The target is a lipoprotein from Pseudogulbenkiania.

Target sequence: MKTPPSFLVILTLISLVACGDSPPDASSQFQEQKVAELARQKAEQDKKREQKQAAYLQVVRDSLKDPDSAQFRDLQWSIDHEQYGDSLCGWVNAKNSLGWYVGFHPFAVTAKPLKGSPEGRLILPTEADDSQTQRINLVMLEQAGCGLSLNV

Starting minibinder sequence: MTEFERLLAKAWRLYRRRRSENGDDDGDFDEDELIRDIMEETGLNRREAARMYTVADLMAAREAAQ

All structures and binding outcomes here are computed predictions, not measurements.

## Trial 1: Arg51Val

Is Arg51Val an upgrade over the reference, the best binder so far, which for now is the starting design?

Result: No, it is a large downgrade in predicted binding. Arg51, in binder helix 3, forms a salt bridge with target Glu119 and rests against target Ile136. The variant has no reliable placement, plausibly because short, neutral valine cannot supply that bridge.

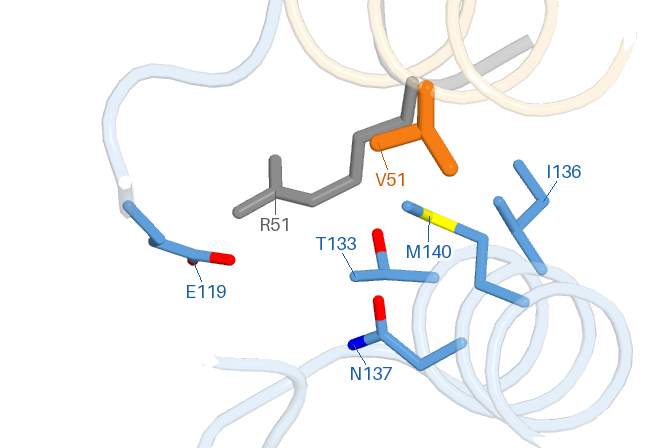
Arg51Val near target Glu119 and Ile136, with the old side chain gray, the new one orange and target residues blue. Each close-up shows one of several predicted models, with close polar atoms joined by dashes; the discussion ignores those that don't recur across predictions.

## Trial 2: Leu8Ser/Met59Leu

True or false: Leu8Ser/Met59Leu weakens binding.

Result: True, predicted binding becomes much weaker. In the reference, Leu8 in helix 1 grazes target Val139, and Met59 in helix 3 meets target Gln143. The variant's position is uncertain, and neither substitution can be blamed alone.

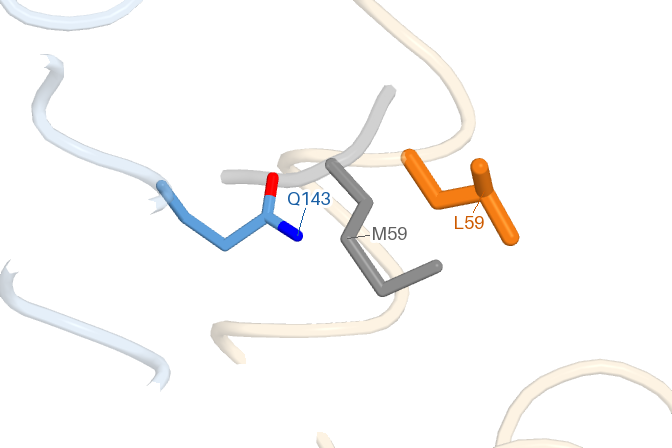
Met59Leu beside target Gln143.

## Trial 3: Leu44Thr/Leu58Tyr

How does Leu44Thr/Leu58Tyr look for binding?

Result: Poor; modelled binding deteriorates sharply, with no dependable pose. Binder loop residue Leu44 only brushes target Gln132, whereas Leu58 in helix 3 nestles among target Tyr84, Leu114, Met140 and Gln143. Tyrosine may fit badly there, though its effect is not isolated.

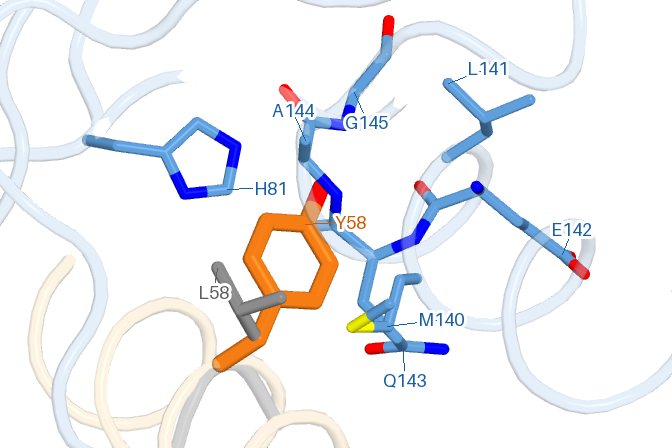
Leu58Tyr laid onto the reference pose, near target His81, Met140 and Gln143.

## Trial 4: Arg19Trp/Leu58Gln

Is Arg19Trp/Leu58Gln likely to hurt the interaction?

Result: Yes, it is predicted to hurt badly. Replacing Arg19 in helix 1 removes a positive charge near target Lys115, while glutamine brings a polar amide to the largely hydrophobic site of binder Leu58. That cost may outweigh any relief from repulsion, but the new contacts cannot be established.

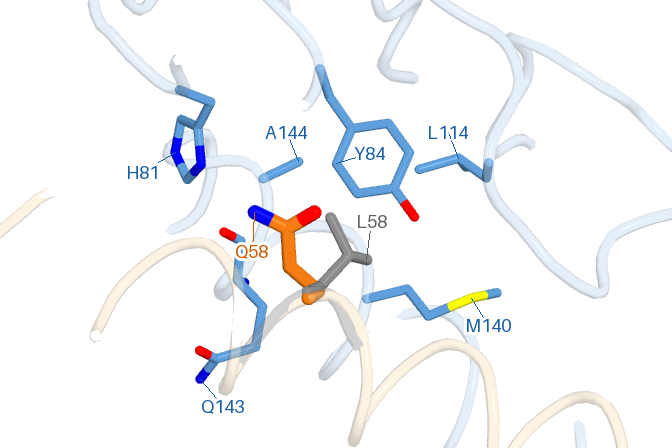
Leu58Gln laid onto the reference pose, near target Tyr84, Leu114 and Met140.

## Trial 5: Glu3Lys

Is Glu3Lys an upgrade over the reference?

Result: No, it is a sideways move in predicted binding. Neither side chain at this helix 1 position keeps hold of the target, which probably explains why reversing the charge matters little. The starting design remains the reference.

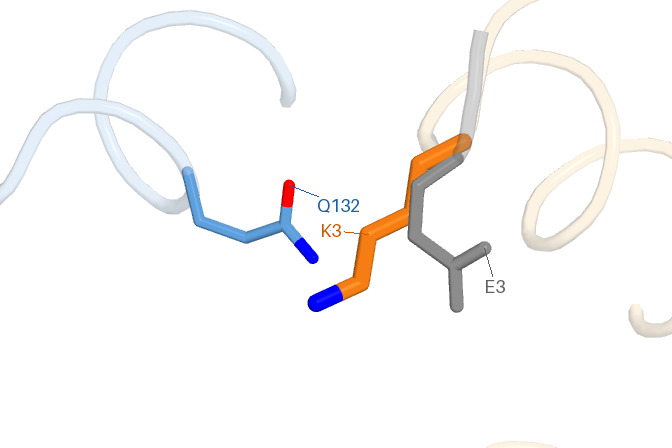
Glu3Lys with target Gln132.

## Trial 6: Val55Met/Arg62His/Ala65Lys

True or false: Val55Met/Arg62His/Ala65Lys makes a weaker binder.

Result: True, it is predicted to be far weaker. Along the reference's helix 3, Val55 meets target Val139 and Met140, Arg62 leans on target His81 and hydrogen-bonds to the target Glu142 backbone, and Ala65 skims target Asp80. The variant cannot be placed reliably, leaving the cause unresolved.

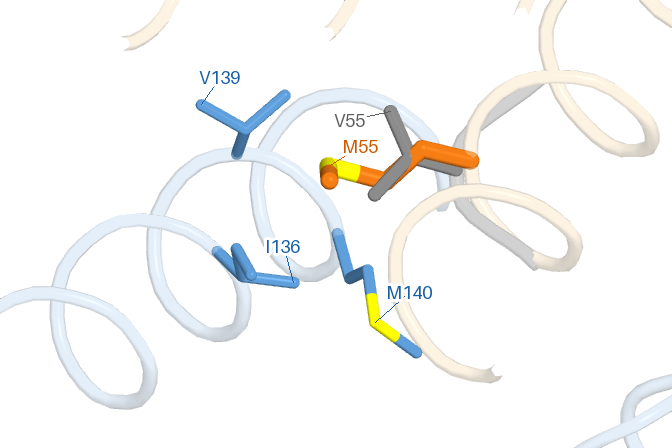
Val55Met near target Ile136, Val139 and Met140.

## Trial 7: Leu7Met/Glu31Phe/Arg62Met

How does Leu7Met/Glu31Phe/Arg62Met look for binding?

Result: Poor; predicted binding declines. Binder position 7 still grazes target Gln132, and Phe31 in helix 2 settles against target Gly116. Met62 touches target His81 and Gln143 but cannot donate arginine's hydrogen bond, while binder Ala61 loses target Tyr84. These losses may outweigh the added packing.

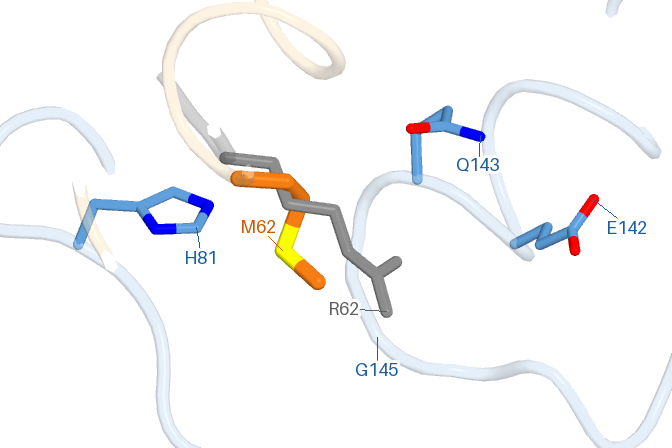
Arg62Met near target His81, Glu142 and Gln143.

## Trial 8: Val55Leu

Could you say whether Val55Leu is likely to hurt the interaction?

Result: No, it is predicted to help. Leucine keeps valine's contacts with target Val139 and Met140 and also reaches Ile136, suggesting that it covers this hydrophobic helix face better. Binder Arg62 gains a hydrogen bond to the target Gln143 backbone, although Leu58 loses target Leu114. This design becomes the reference.

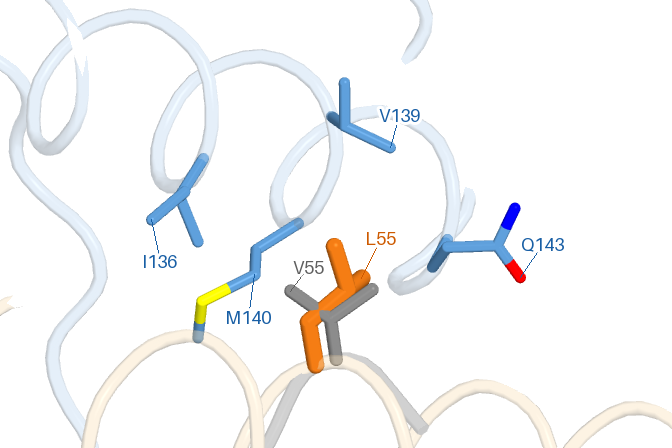
Val55Leu with target Ile136, Val139, Met140 and Gln143.

## Trial 9: Arg51Gly/Thr54Ile/Arg62Tyr

Is Arg51Gly/Thr54Ile/Arg62Tyr an upgrade over the reference?

Result: No, it is a steep predicted downgrade, without a trustworthy pose. In the reference, Arg51 bonds with target Ser117, Glu119 and Asn137, Thr54 with the target Lys115 backbone, and Arg62 with the target backbone at Glu142 and Gln143. Changing them together probably strips away too much polar anchoring.

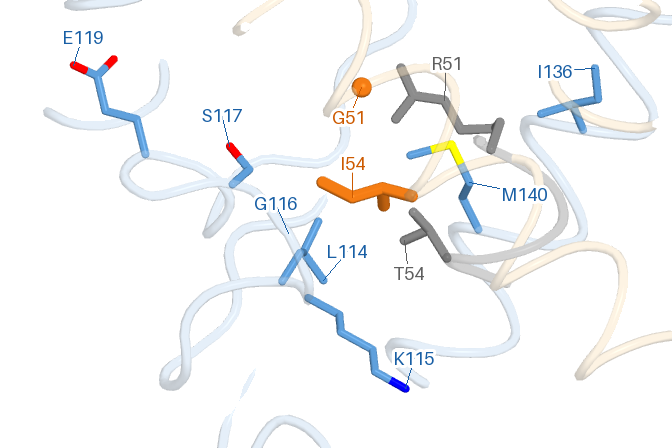
Arg51Gly/Thr54Ile near target Lys115, Glu119 and Met140.

## Trial 10: Glu48Asp/Arg51Lys

True or false: Glu48Asp/Arg51Lys weakens binding.

Result: False, predicted binding becomes stronger. Asp48 in helix 3 stays near the like charge of target Asp130, but gains a hydrogen bond to target Thr133 and contact with Ile136. Lys51 retains target Glu119, Ile136 and Asn137, trading the bond to Ser117 for contact with Thr133. Binder Leu55 shifts from target Ile136 to Gln143, and Leu58 regains target Leu114.

Shorter side chains with unchanged charges may fit more snugly here. Both substitutions enter the reference, with neither credited alone.

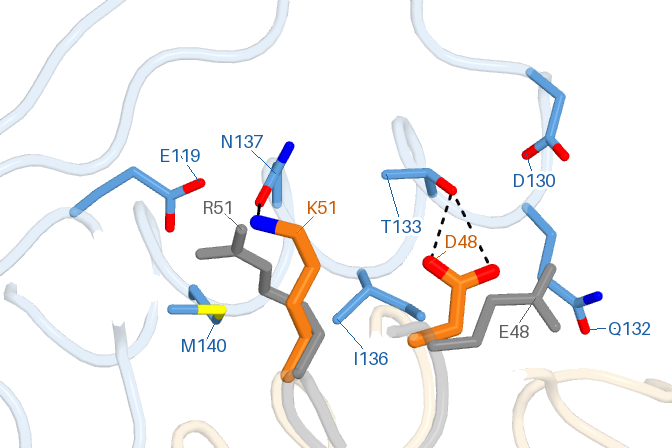
Glu48Asp/Arg51Lys near target Glu119, Thr133, Ile136 and Asn137.

## Trial 11: Phe4Lys

How does Phe4Lys look for binding?

Result: Poor; computed binding falls steeply, and the binder's placement becomes uncertain. Phe4 in helix 1 lies against target Arg135, Ile136 and Val139. Lysine probably covers this patch less well than an aromatic ring, and would bring positive charge near that arginine.

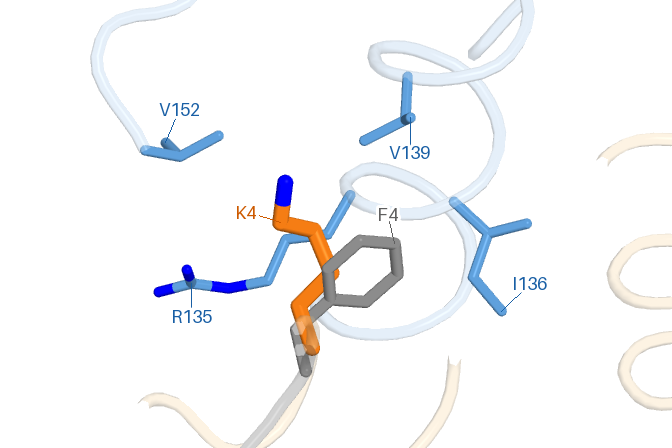
Phe4Lys beside target Arg135, Ile136 and Val139.

## Trial 12: Ala50Gly

Is Ala50Gly likely to hurt the interaction?

Result: Yes, it is predicted to hurt. Ala50 grazes target Gly116, and glycine lightly touches the target loop from Lys115 to Ser117. Other contacts appear, including a salt bridge from binder Arg47 to target Glu119, so contacts do not explain the decline. Glycine's flexibility may destabilize helix 3.

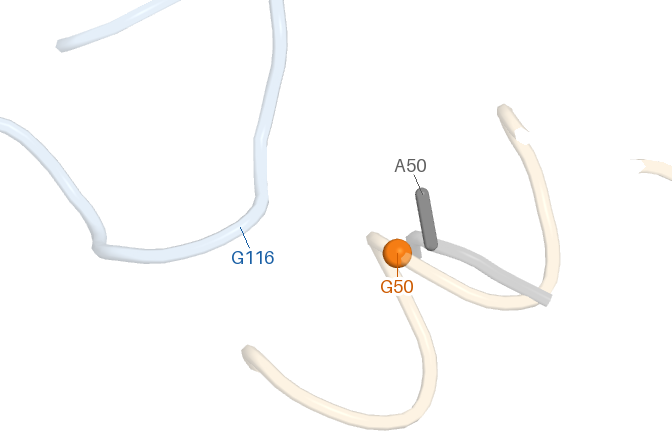
Ala50Gly beside target Gly116.

## Trial 13: Glu31Asp/Leu58Tyr

Is Glu31Asp/Leu58Tyr an upgrade over the reference?

Result: No, it is a large predicted downgrade. Asp31 gives up faint contacts with target Lys115 and Gly116. Tyr58 keeps target Tyr84 and Gln143 and reaches Ala144, but loses Leu114 and Met140. Together with trial 3, this suggests that the ring fits worse than leucine, although neither trial tests it alone.

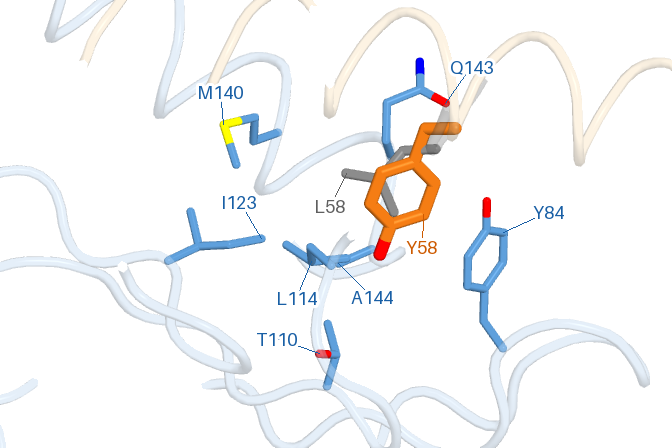
Leu58Tyr with target Tyr84, Leu114, Met140 and Ala144.

## Trial 14: Lys51Ile/Asp57Asn/Ala61Met

True or false: Lys51Ile/Asp57Asn/Ala61Met makes a weaker binder.

Result: True, modelled binding is far weaker, with no convincing pose. In the reference, Lys51 pairs with target Glu119, while Asp57 hydrogen-bonds to target Gln83 and Tyr84, which binder Ala61 also touches. Losing the positive charge at position 51 is a plausible contributor, as in trials 1 and 9.

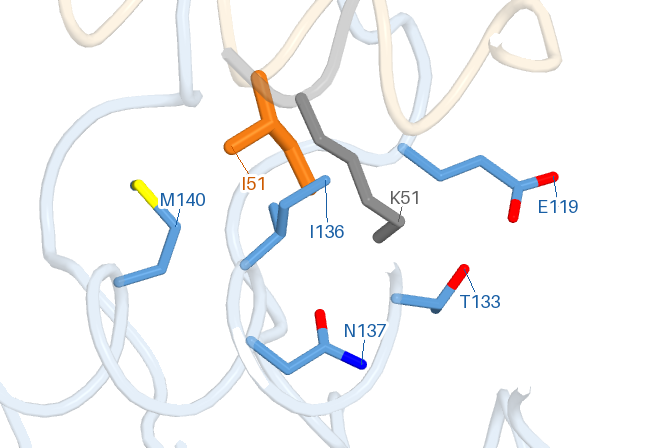
Lys51Ile near target Glu119, Ile136 and Asn137.

## Trial 15: Ala50Gly/Thr54Asn/Met59Gln

How does Ala50Gly/Thr54Asn/Met59Gln look for binding?

Result: Promising: predicted binding improves. Asn54 keeps threonine's contact with target Met140 and its bond to the target Lys115 backbone. It leaves target Leu114 but hydrogen-bonds to Tyr84, as suits an amide that can both donate and accept. Gly50 skims the target loop, and Gln59 releases target Gln143.

The pose shifts, bringing binder Leu7, Ile35 and Arg47 against target Gln132, Gly116 and Pro118, respectively. Since Ala50Gly alone is unfavorable, the gain seems to depend on one or both of its companions. All three enter the reference.

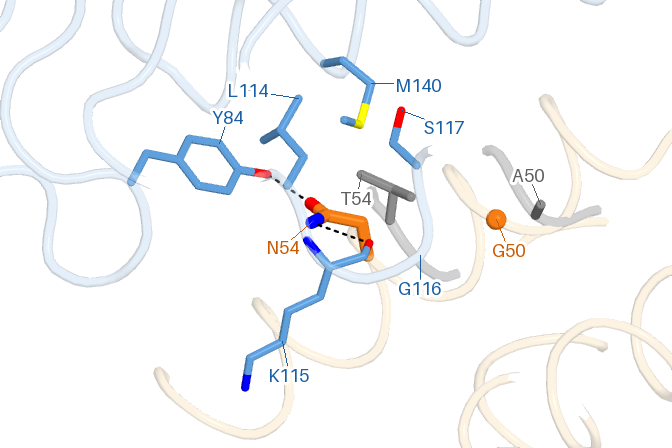
Ala50Gly/Thr54Asn near target Tyr84, Lys115, Gly116 and Met140.

## Trial 16: Gly50Trp

Would you expect Gly50Trp to hurt the interaction?

Result: Yes, the predicted damage is large. Tryptophan presses against target Lys115 and Gly116, which glycine only brushes. However, binder Ile35 and Tyr53 lose target Gly116, and Lys51 loses its salt bridge to target Glu119. The bulky ring seems to wedge its neighbors away from the loop.

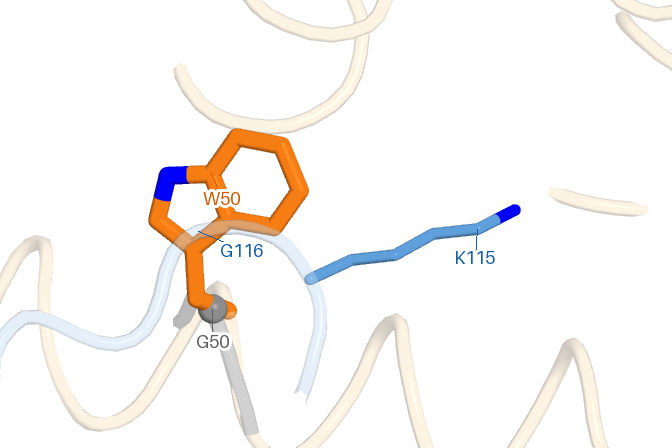
Gly50Trp beside target Lys115 and Gly116.

## Trial 17: Glu31Gln/Leu58Phe/Arg62His

Is Glu31Gln/Leu58Phe/Arg62His an upgrade over the reference?

Result: No, it is a major downgrade in predicted binding. Position 31 keeps its faint loop contacts, while Phe58 exchanges target His81 and Glu82 for Tyr84. His62 loses arginine's salt bridge to target Glu82 and hydrogen bond to Gln143, perhaps because histidine is shorter and mostly neutral. The separate effects remain unknown.

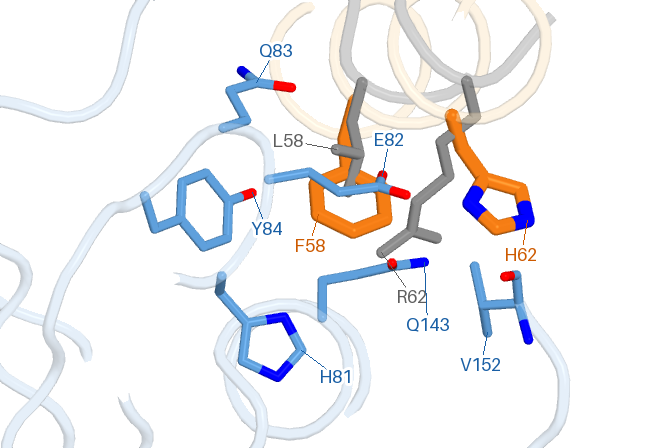
Leu58Phe/Arg62His near target Glu82, Tyr84 and Gln143.

## Trial 18: Leu58Ala

True or false: Leu58Ala weakens binding.

Result: True, predicted binding becomes weaker. Leu58 sits against target His81, Glu82, Gln83 and Gln143, whereas alanine scarcely reaches target Gln83 and Tyr84. A methyl group probably leaves the site underfilled, and the reference keeps leucine.

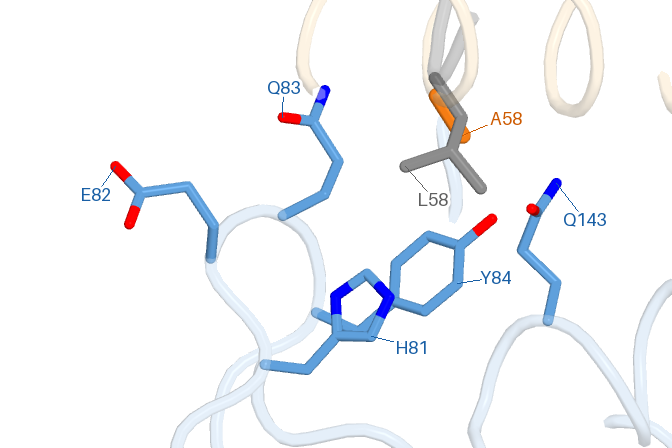
Leu58Ala near target His81, Gln83, Tyr84 and Gln143.

## What the predictions favor

The best design carries Glu48Asp/Ala50Gly/Arg51Lys/Thr54Asn/Val55Leu/Met59Gln. It is predicted to bind far better than the start, with a confidently modelled interface.

Final sequence: MTEFERLLAKAWRLYRRRRSENGDDDGDFDEDELIRDIMEETGLNRRDAGKMYNLADLQAAREAAQ

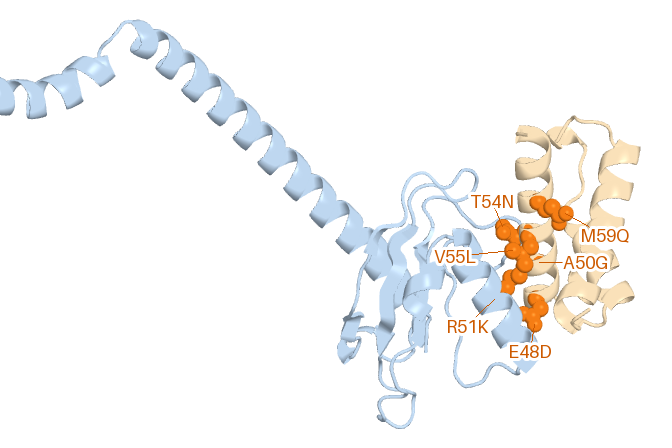
The final complex, with the target pale blue, the binder pale orange and side chains that differ from the start as orange spheres.

The predictions favor an interface carried mainly by binder helix 3, supported by helix 1. Hydrophobic Phe4, Met52 and Leu55 cover the target helix around Ile136, Val139 and Met140. At binder position 58, every design with a smaller, polar or aromatic replacement fares worse than its leucine reference.

Around this core, they favor a positive side chain at binder position 51 facing target Glu119, and arginine at 62 reaching target Glu82 and Gln143. Short hydrogen-bonding residues at 48 and 54 suit target Thr133 and Tyr84, respectively, though that evidence comes from combined substitutions. Binder Tyr53 lies against target Lys115, with which Asp57 forms a salt bridge.

The predictions argue against lysine at binder position 4, a neutral residue at 51 and a bulky ring at 50, where added contact comes at the expense of neighboring interactions.